# Fitting an antibody to an arginine-rich helix of sulfite reductase

Arginine is an awkward partner: its charged tip needs polar company, while its stem can pack like a hydrocarbon. This site on a Hyphomicrobiaceae sulfite reductase mixed arginines with nonpolar side chains along a short helix, so an antibody Fv had to accommodate both at close quarters. All structures and effects on binding were computed, not measured.

Target sequence: MPNIITANLLRTGDVVYFAGLNNWVREIGDATVAKDKDELSELEKTAQRDVESQRVISVYAMDVELVDGRPEPRSVRERIRAALGPSV

Starting Fv: VH: EVQLVESGGGLVQPGGSLRLSCAASGFTDKLLLMNWVRQAPGKGLEWVSYIIGNGKYTYYADSVKGRFTISRDNAKNSLYLQMNSLRAEDTAVYYCARINIFREQGDFVFLFDYWGQGTLVTVSS VL: DIVMTQSPLSLPVTPGEPASISCRSSQSVVDYGGLDYLDWYLQKPGQSPQLLIYLVSNRFSGVPDRFSGSGSGTDFTLKISRVEAEDVGVYYCMQHLKDFTFGQGTRLEIK

Numbering is sequential along each chain. Antibody residues are marked heavy or light; all others belong to the target.

## 1. Light 37

The first candidate changed light tyrosine 37, which lay against the target's Arg77, to arginine. Predicted affinity rose, making this the running best. The new arginine put a positive charge near Arg77, which hardly explained a gain. Heavy Ile101 and Phe108 also reached Val88, so the benefit may have been indirect.

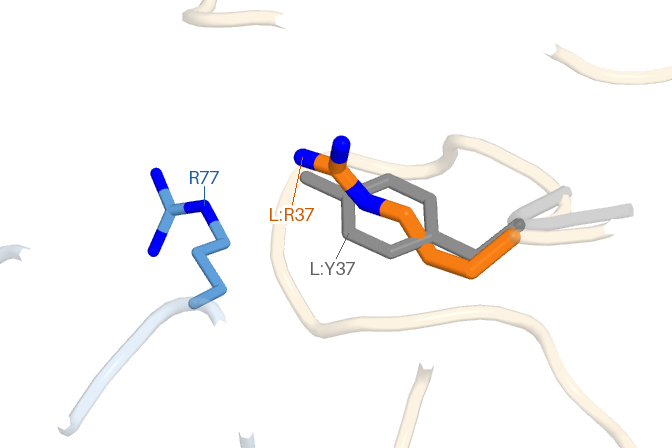
Light tyrosine 37 to arginine beside Arg77, with the old side chain gray, the new one orange and the target blue. The close-ups each come from a single predicted structure, whose polar contacts are dashed; the discussion ignores those that don't recur across predictions.

## 2. Heavy 59 and light 99

Heavy tyrosine 59 to phenylalanine came with light aspartate 99 to threonine. The tyrosine had packed against Arg79, and the aspartate had formed a salt bridge with it. Predicted affinity fell sharply. Phenylalanine kept the packing, but threonine only grazed Val76 and Arg79, and the Val88 contacts disappeared. The lost charge pair was the likeliest cause, though the mutations were not separated.

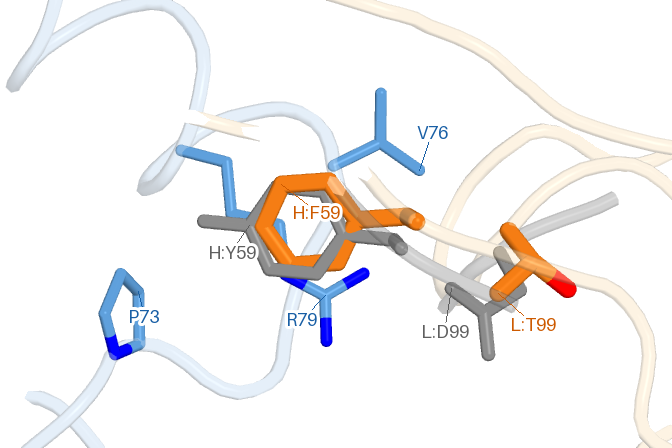
Light aspartate 99 to threonine and heavy tyrosine 59 to phenylalanine, with Pro73, Val76 and Arg79.

## 3. Light 99

Light aspartate 99, the salt-bridge partner of Arg79, was changed alone to tyrosine. The predicted effect was strongly negative. Tyrosine both hydrogen-bonded to Arg79 and packed against it, yet apparently neither substituted for a negative charge. That reading fitted the threonine result too.

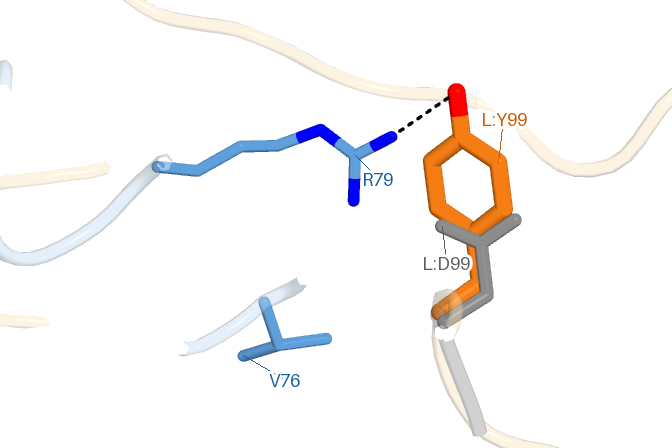
Light aspartate 99 to tyrosine, with Val76 and Arg79.

## 4. Light 32 and 97

This candidate paired light tyrosine 32 to alanine with light leucine 97 to tyrosine. The former had touched Tyr60; the latter had made a backbone-to-backbone hydrogen bond with Val76. Predicted affinity rose, and both mutations were carried forward. Alanine still reached Tyr60, while the new tyrosine kept the backbone bond and added packing on Ser75. That extra surface may have helped, but neither mutation was tested alone.

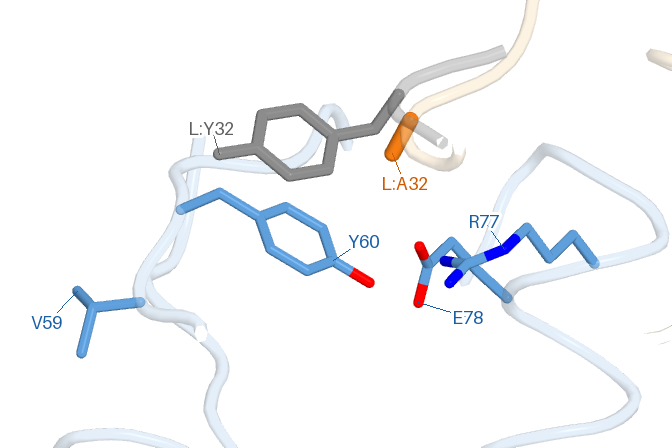
Light tyrosine 32 to alanine, with Val59, Tyr60, Arg77 and Glu78.

## 5. Light 31 and 37

Light aspartate 31 and light arginine 37 each became proline. In the running best, the aspartate rested against Arg77 and the arginine lay nearby. A large fall in predicted affinity followed. Neither proline held a steady target contact, and light Ala32 left Tyr60. Proline restricts the backbone and lacks an amide hydrogen, so the pair may have distorted light CDR1.

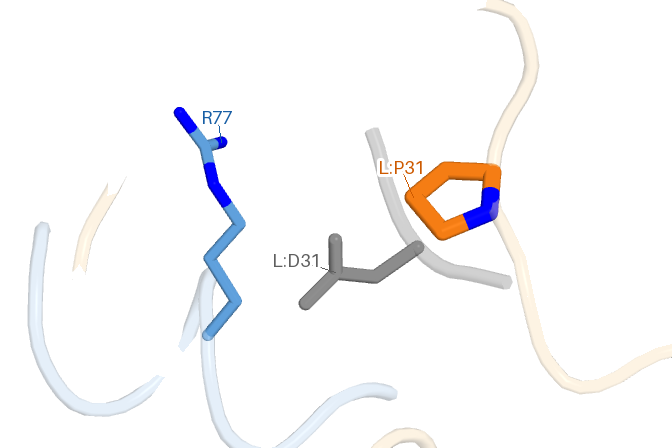
Light aspartate 31 to proline, beside Arg77.

## 6. Heavy 33 and 108, light 31 and 37

The mutations were heavy leucine 33 to isoleucine, heavy phenylalanine 108 to arginine, light aspartate 31 to serine and light arginine 37 to phenylalanine. The leucine had touched Ile80, the phenylalanine Arg81 and Val88, and the light pair had flanked Arg77. Predicted affinity dropped steeply.

The pose shifted, with heavy Arg108 forming a salt bridge to Asp14 and a hydrogen bond to the Gly13 backbone. Heavy Ile33 stayed on Ile80, but both light positions disengaged and heavy Tyr50 lost its hydrogen bond to Arg79. The new contacts seemed poor compensation for the original grip.

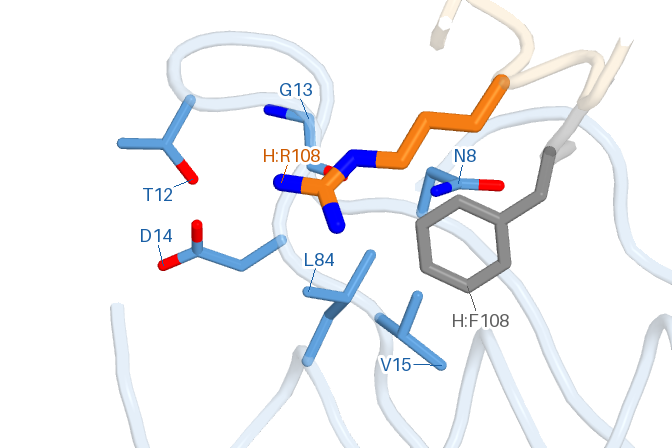
Heavy phenylalanine 108 to arginine near Gly13, Asp14, Val15 and Leu84, with the old binder laid onto the new pose.

## 7. Heavy 32 and 110, light 31 and 97

Heavy leucine 32 to valine and heavy phenylalanine 110 to arginine were combined with light aspartate 31 to glutamine and light tyrosine 97 to phenylalanine. In order, the old residues had touched Leu84; Val76, Arg77 and Ile80; Arg77; and Ser75 and Val76. The predicted effect was severely negative. The complex could not be placed reliably, leaving no contacts to interpret. A positive charge facing nonpolar residues and Arg77 was one plausible culprit.

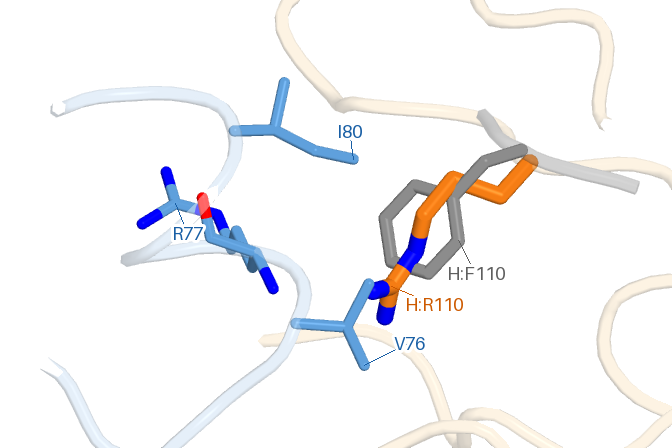
Heavy phenylalanine 110 to arginine near Val76, Arg77 and Ile80, with the variant laid onto the earlier design's pose.

## 8. Heavy 50, 52, 59 and 110

On the heavy chain, tyrosine 50 became asparagine, isoleucine 52 glutamate, tyrosine 59 arginine and phenylalanine 110 leucine. The first three had surrounded Arg79, with the isoleucine also covering Ala83 and Leu84; the phenylalanine had spanned Val76, Arg77 and Ile80. Predicted affinity fell a long way. Asparagine lost contact, glutamate only brushed Ala83, arginine brought like charge to Arg79, and leucine retained just Ile80. The losses were too widespread to blame on one mutation.

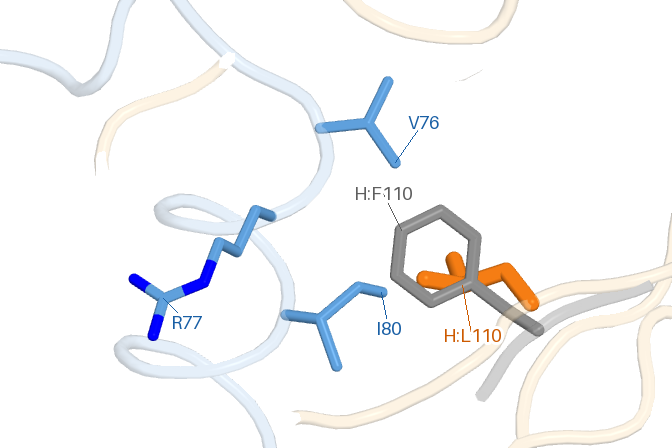
Heavy phenylalanine 110 to leucine, with Val76, Arg77 and Ile80.

## 9. Heavy 110 and light 33

Heavy phenylalanine 110, on Val76, Arg77 and Ile80, became tyrosine, while light glycine 33, at the fringe of Arg77, became aspartate. Predicted affinity was essentially unchanged, and neither was kept. Tyrosine preserved the ring's contacts, and aspartate formed a salt bridge with Arg77. Any gain may have been offset as heavy Leu32 and Ile52 left Leu84 and light Asp31 approached the like-charged Glu78.

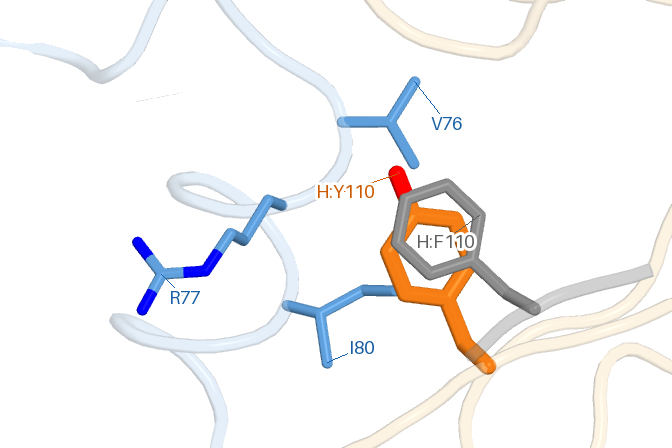
Heavy phenylalanine 110 to tyrosine, with Val76, Arg77 and Ile80.

## 10. Heavy 33, 52 and 108, light 33

Light glycine 33 to aspartate, at the edge of Arg77, now joined three heavy mutations: leucine 33 to methionine, isoleucine 52 to leucine and phenylalanine 108 to isoleucine. These had respectively touched Ile80; Arg79, Ala83 and Leu84; and Arg81 and Val88. The predicted effect was positive, and all four entered the running best.

Heavy Met33 stayed on Ile80, heavy Leu52 added Ile80 to its contacts, and heavy Ile108 kept Arg81. Light Asp33 formed a salt bridge with Arg77 as heavy Asp107 lost its own, and heavy Arg103 hydrogen-bonded to the Val88 backbone. Better nonpolar fit may have contributed, though no mutation could claim the credit alone.

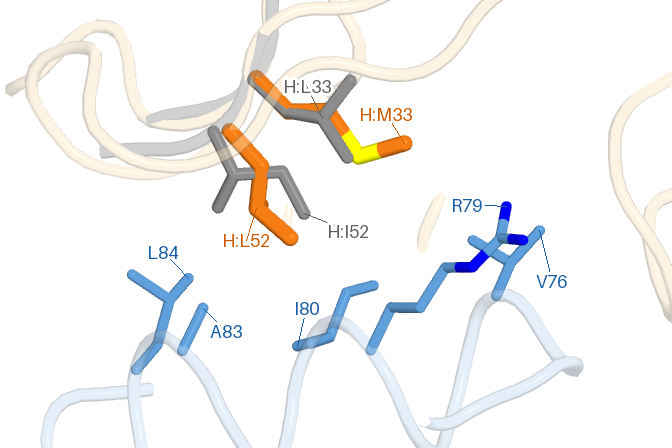
Heavy isoleucine 52 to leucine and leucine 33 to methionine, with Val76, Arg79, Ile80, Ala83 and Leu84.

## 11. Heavy 50 and light 33

Heavy tyrosine 50, hydrogen-bonded to Arg79, became proline, and light aspartate 33, paired with Arg77, became glutamate. Predicted affinity fell heavily. Proline made no lasting contact, and heavy Leu52 came away from Arg79 and Ile80. Glutamate touched Arg77 without a salt bridge, suggesting that reach mattered as well as charge.

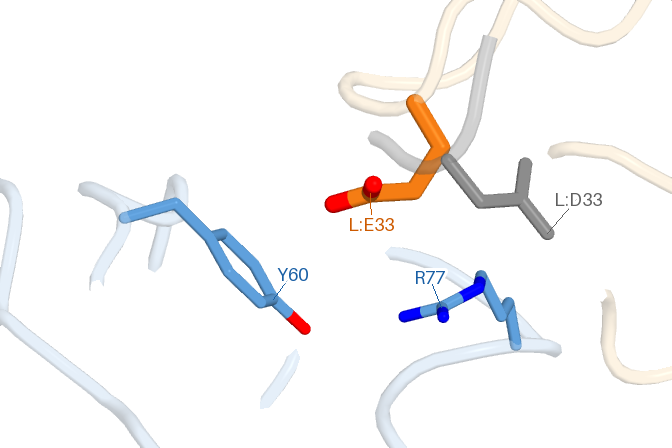
Light aspartate 33 to glutamate, with Tyr60 and Arg77.

## 12. Heavy 50 and 110

Heavy tyrosine 50 to phenylalanine removed the hydroxyl from a hydrogen-bond partner of Arg79, while heavy phenylalanine 110 to leucine replaced the ring over Val76, Arg77 and Ile80. Conservative as they looked, their predicted effect was strongly negative. The new phenylalanine scarcely met Arg79, leucine missed Arg77, and heavy Met33 lost Ile80. Either the hydroxyl or the broad ring, or both, seemed important.

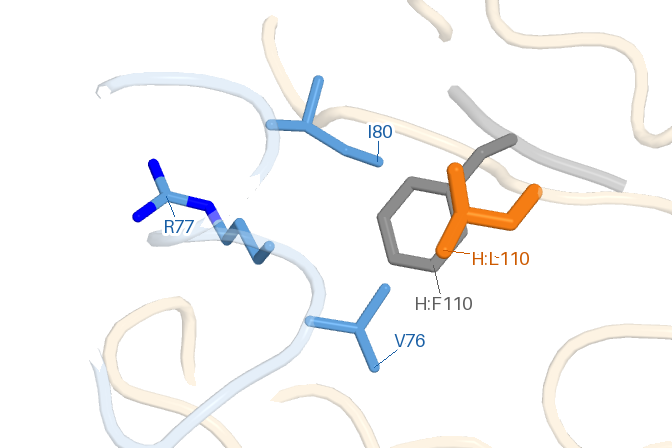
Heavy phenylalanine 110 to leucine, with Val76, Arg77 and Ile80.

## 13. Heavy 33

Heavy methionine 33, resting on Ile80, was changed alone to tyrosine. Predicted affinity fell. The ring settled on Leu84 instead, while heavy Leu32 and Leu52 lost that residue and heavy Ile101 lost Val88. Tyrosine probably fitted this space poorly and displaced its neighbours.

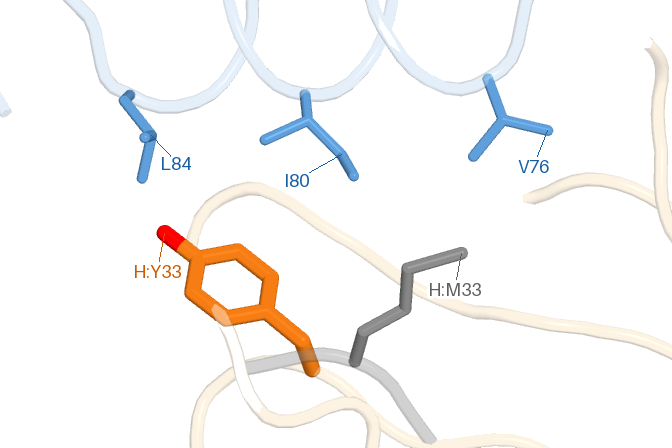
Heavy methionine 33 to tyrosine, with Val76, Ile80 and Leu84.

## 14. Heavy 32 and 52, light 37 and 98

Heavy leucine 32 became lysine, heavy leucine 52 methionine, light arginine 37 phenylalanine and light lysine 98 tyrosine. Both leucines had touched Leu84, the second also Arg79, Ile80 and Ala83. The arginine had sat near Arg77, and the lysine had paired with Asp63 close to Arg74. The predicted effect was negative.

Heavy Lys32 kept Leu84, but heavy Met52 lost it. Light Phe37 packed on Arg77 as light Asp31 and Asp33 lost their packing there, and light Tyr98 traded the Asp63 salt bridge for a hydrogen bond. Relieving like-charge encounters apparently did not repay these losses.

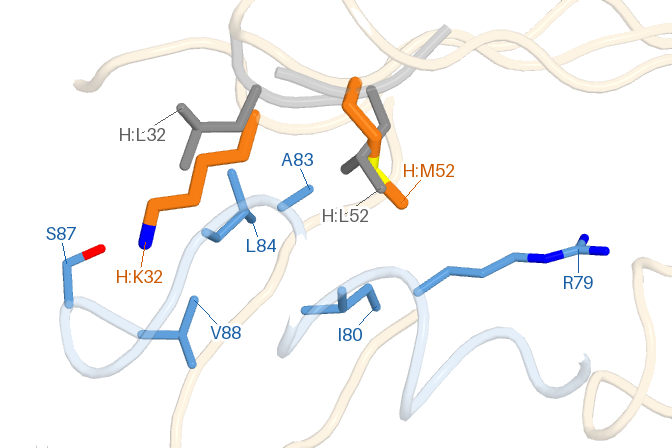
Heavy leucine 52 to methionine and leucine 32 to lysine, with Arg79, Ile80, Ala83, Leu84, Ser87 and Val88.

## 15. Heavy 110

Heavy phenylalanine 110, covering Val76, Arg77 and Ile80, was changed to tyrosine on its own. Predicted affinity held level, so the running best stood. The same contacts persisted, suggesting that the ring did the work and the hydroxyl was simply tolerated.

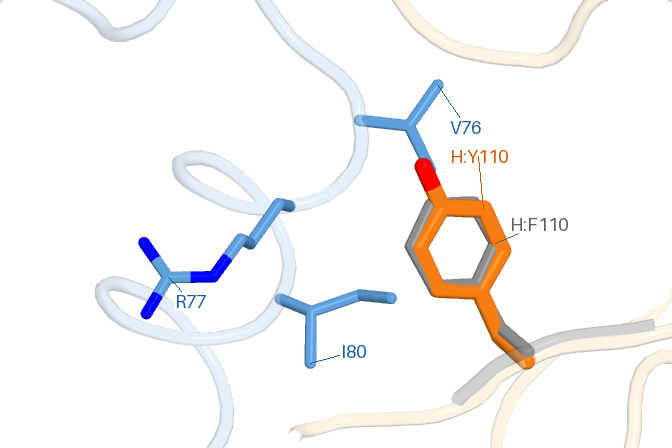
Heavy phenylalanine 110 to tyrosine, with Val76, Arg77 and Ile80.

## 16. Heavy 33, 53 and 110, light 37

Heavy methionine 33 became phenylalanine, heavy glycine 53 valine, heavy phenylalanine 110 lysine and light arginine 37 glycine. Previously, the methionine had touched Ile80, the glycine had skimmed Leu84, the phenylalanine had covered Val76, Arg77 and Ile80, and the arginine had neighboured Arg77. Predicted affinity plunged.

Heavy Phe33 reached Val76 and Ile80, and heavy Val53 remained marginal. Heavy Lys110 retained only Val76, light Gly37 disengaged, and heavy Leu52 lost most of its packing. Losing the ring at heavy 110 was again a suspect.

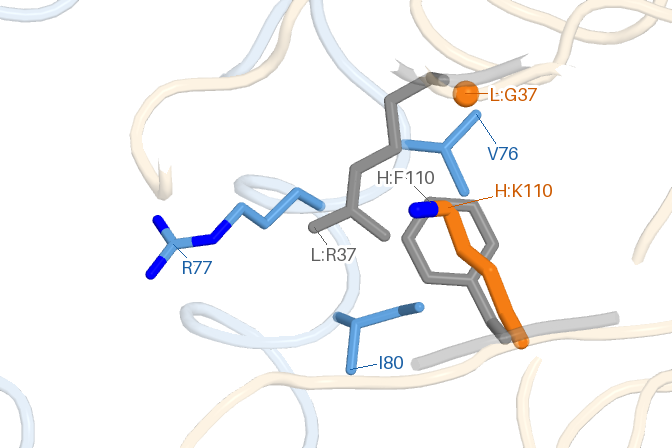
Heavy phenylalanine 110 to lysine and light arginine 37 to glycine, with Val76, Arg77 and Ile80.

## What the predictions favor at this site

Candidate 10 was the best overall, with predicted affinity far above the start and a confidently modelled interface. It carried light Ala32, Asp33, Arg37 and Tyr97, and heavy Met33, Leu52 and Ile108.

Final Fv: VH: EVQLVESGGGLVQPGGSLRLSCAASGFTDKLLMMNWVRQAPGKGLEWVSYILGNGKYTYYADSVKGRFTISRDNAKNSLYLQMNSLRAEDTAVYYCARINIFREQGDIVFLFDYWGQGTLVTVSS VL: DIVMTQSPLSLPVTPGEPASISCRSSQSVVDADGLDRLDWYLQKPGQSPQLLIYLVSNRFSGVPDRFSGSGSGTDFTLKISRVEAEDVGVYYCMQHYKDFTFGQGTRLEIK

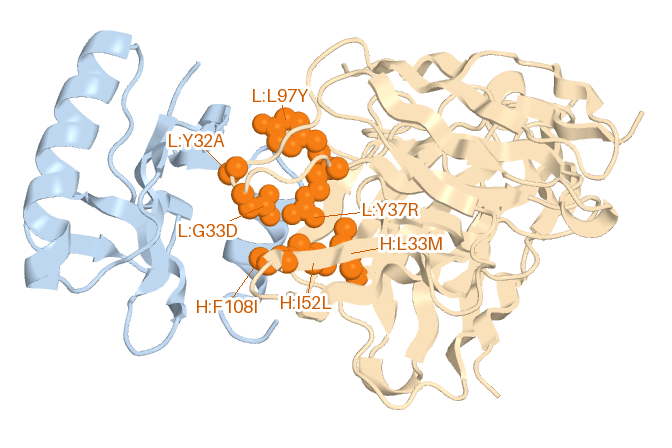
The final complex, with the target pale blue, the binder pale orange and side chains that differ from the start as orange spheres.

The predictions favor meeting Arg79 with a negative charge at light 99, supported by a hydrogen-bonding tyrosine at heavy 50. They favor phenylalanine or tyrosine at heavy 110 across Val76, Arg77 and Ile80, and aliphatic side chains at heavy 32, 33 and 52 along Ile80, Ala83 and Leu84. Around Arg77, the best model used aspartates at light 31 and 33, plus light Arg37, whose predicted benefit remained unexplained. Light Tyr97 held Ser75 and the Val76 backbone, and light Lys98 paired with Asp63.

The clearest things to avoid, from single mutations, are tyrosine at light 99 or heavy 33. Combined mutations also argue against prolines at the contact positions, replacing heavy Tyr50, and leucine or a positive charge at heavy 110.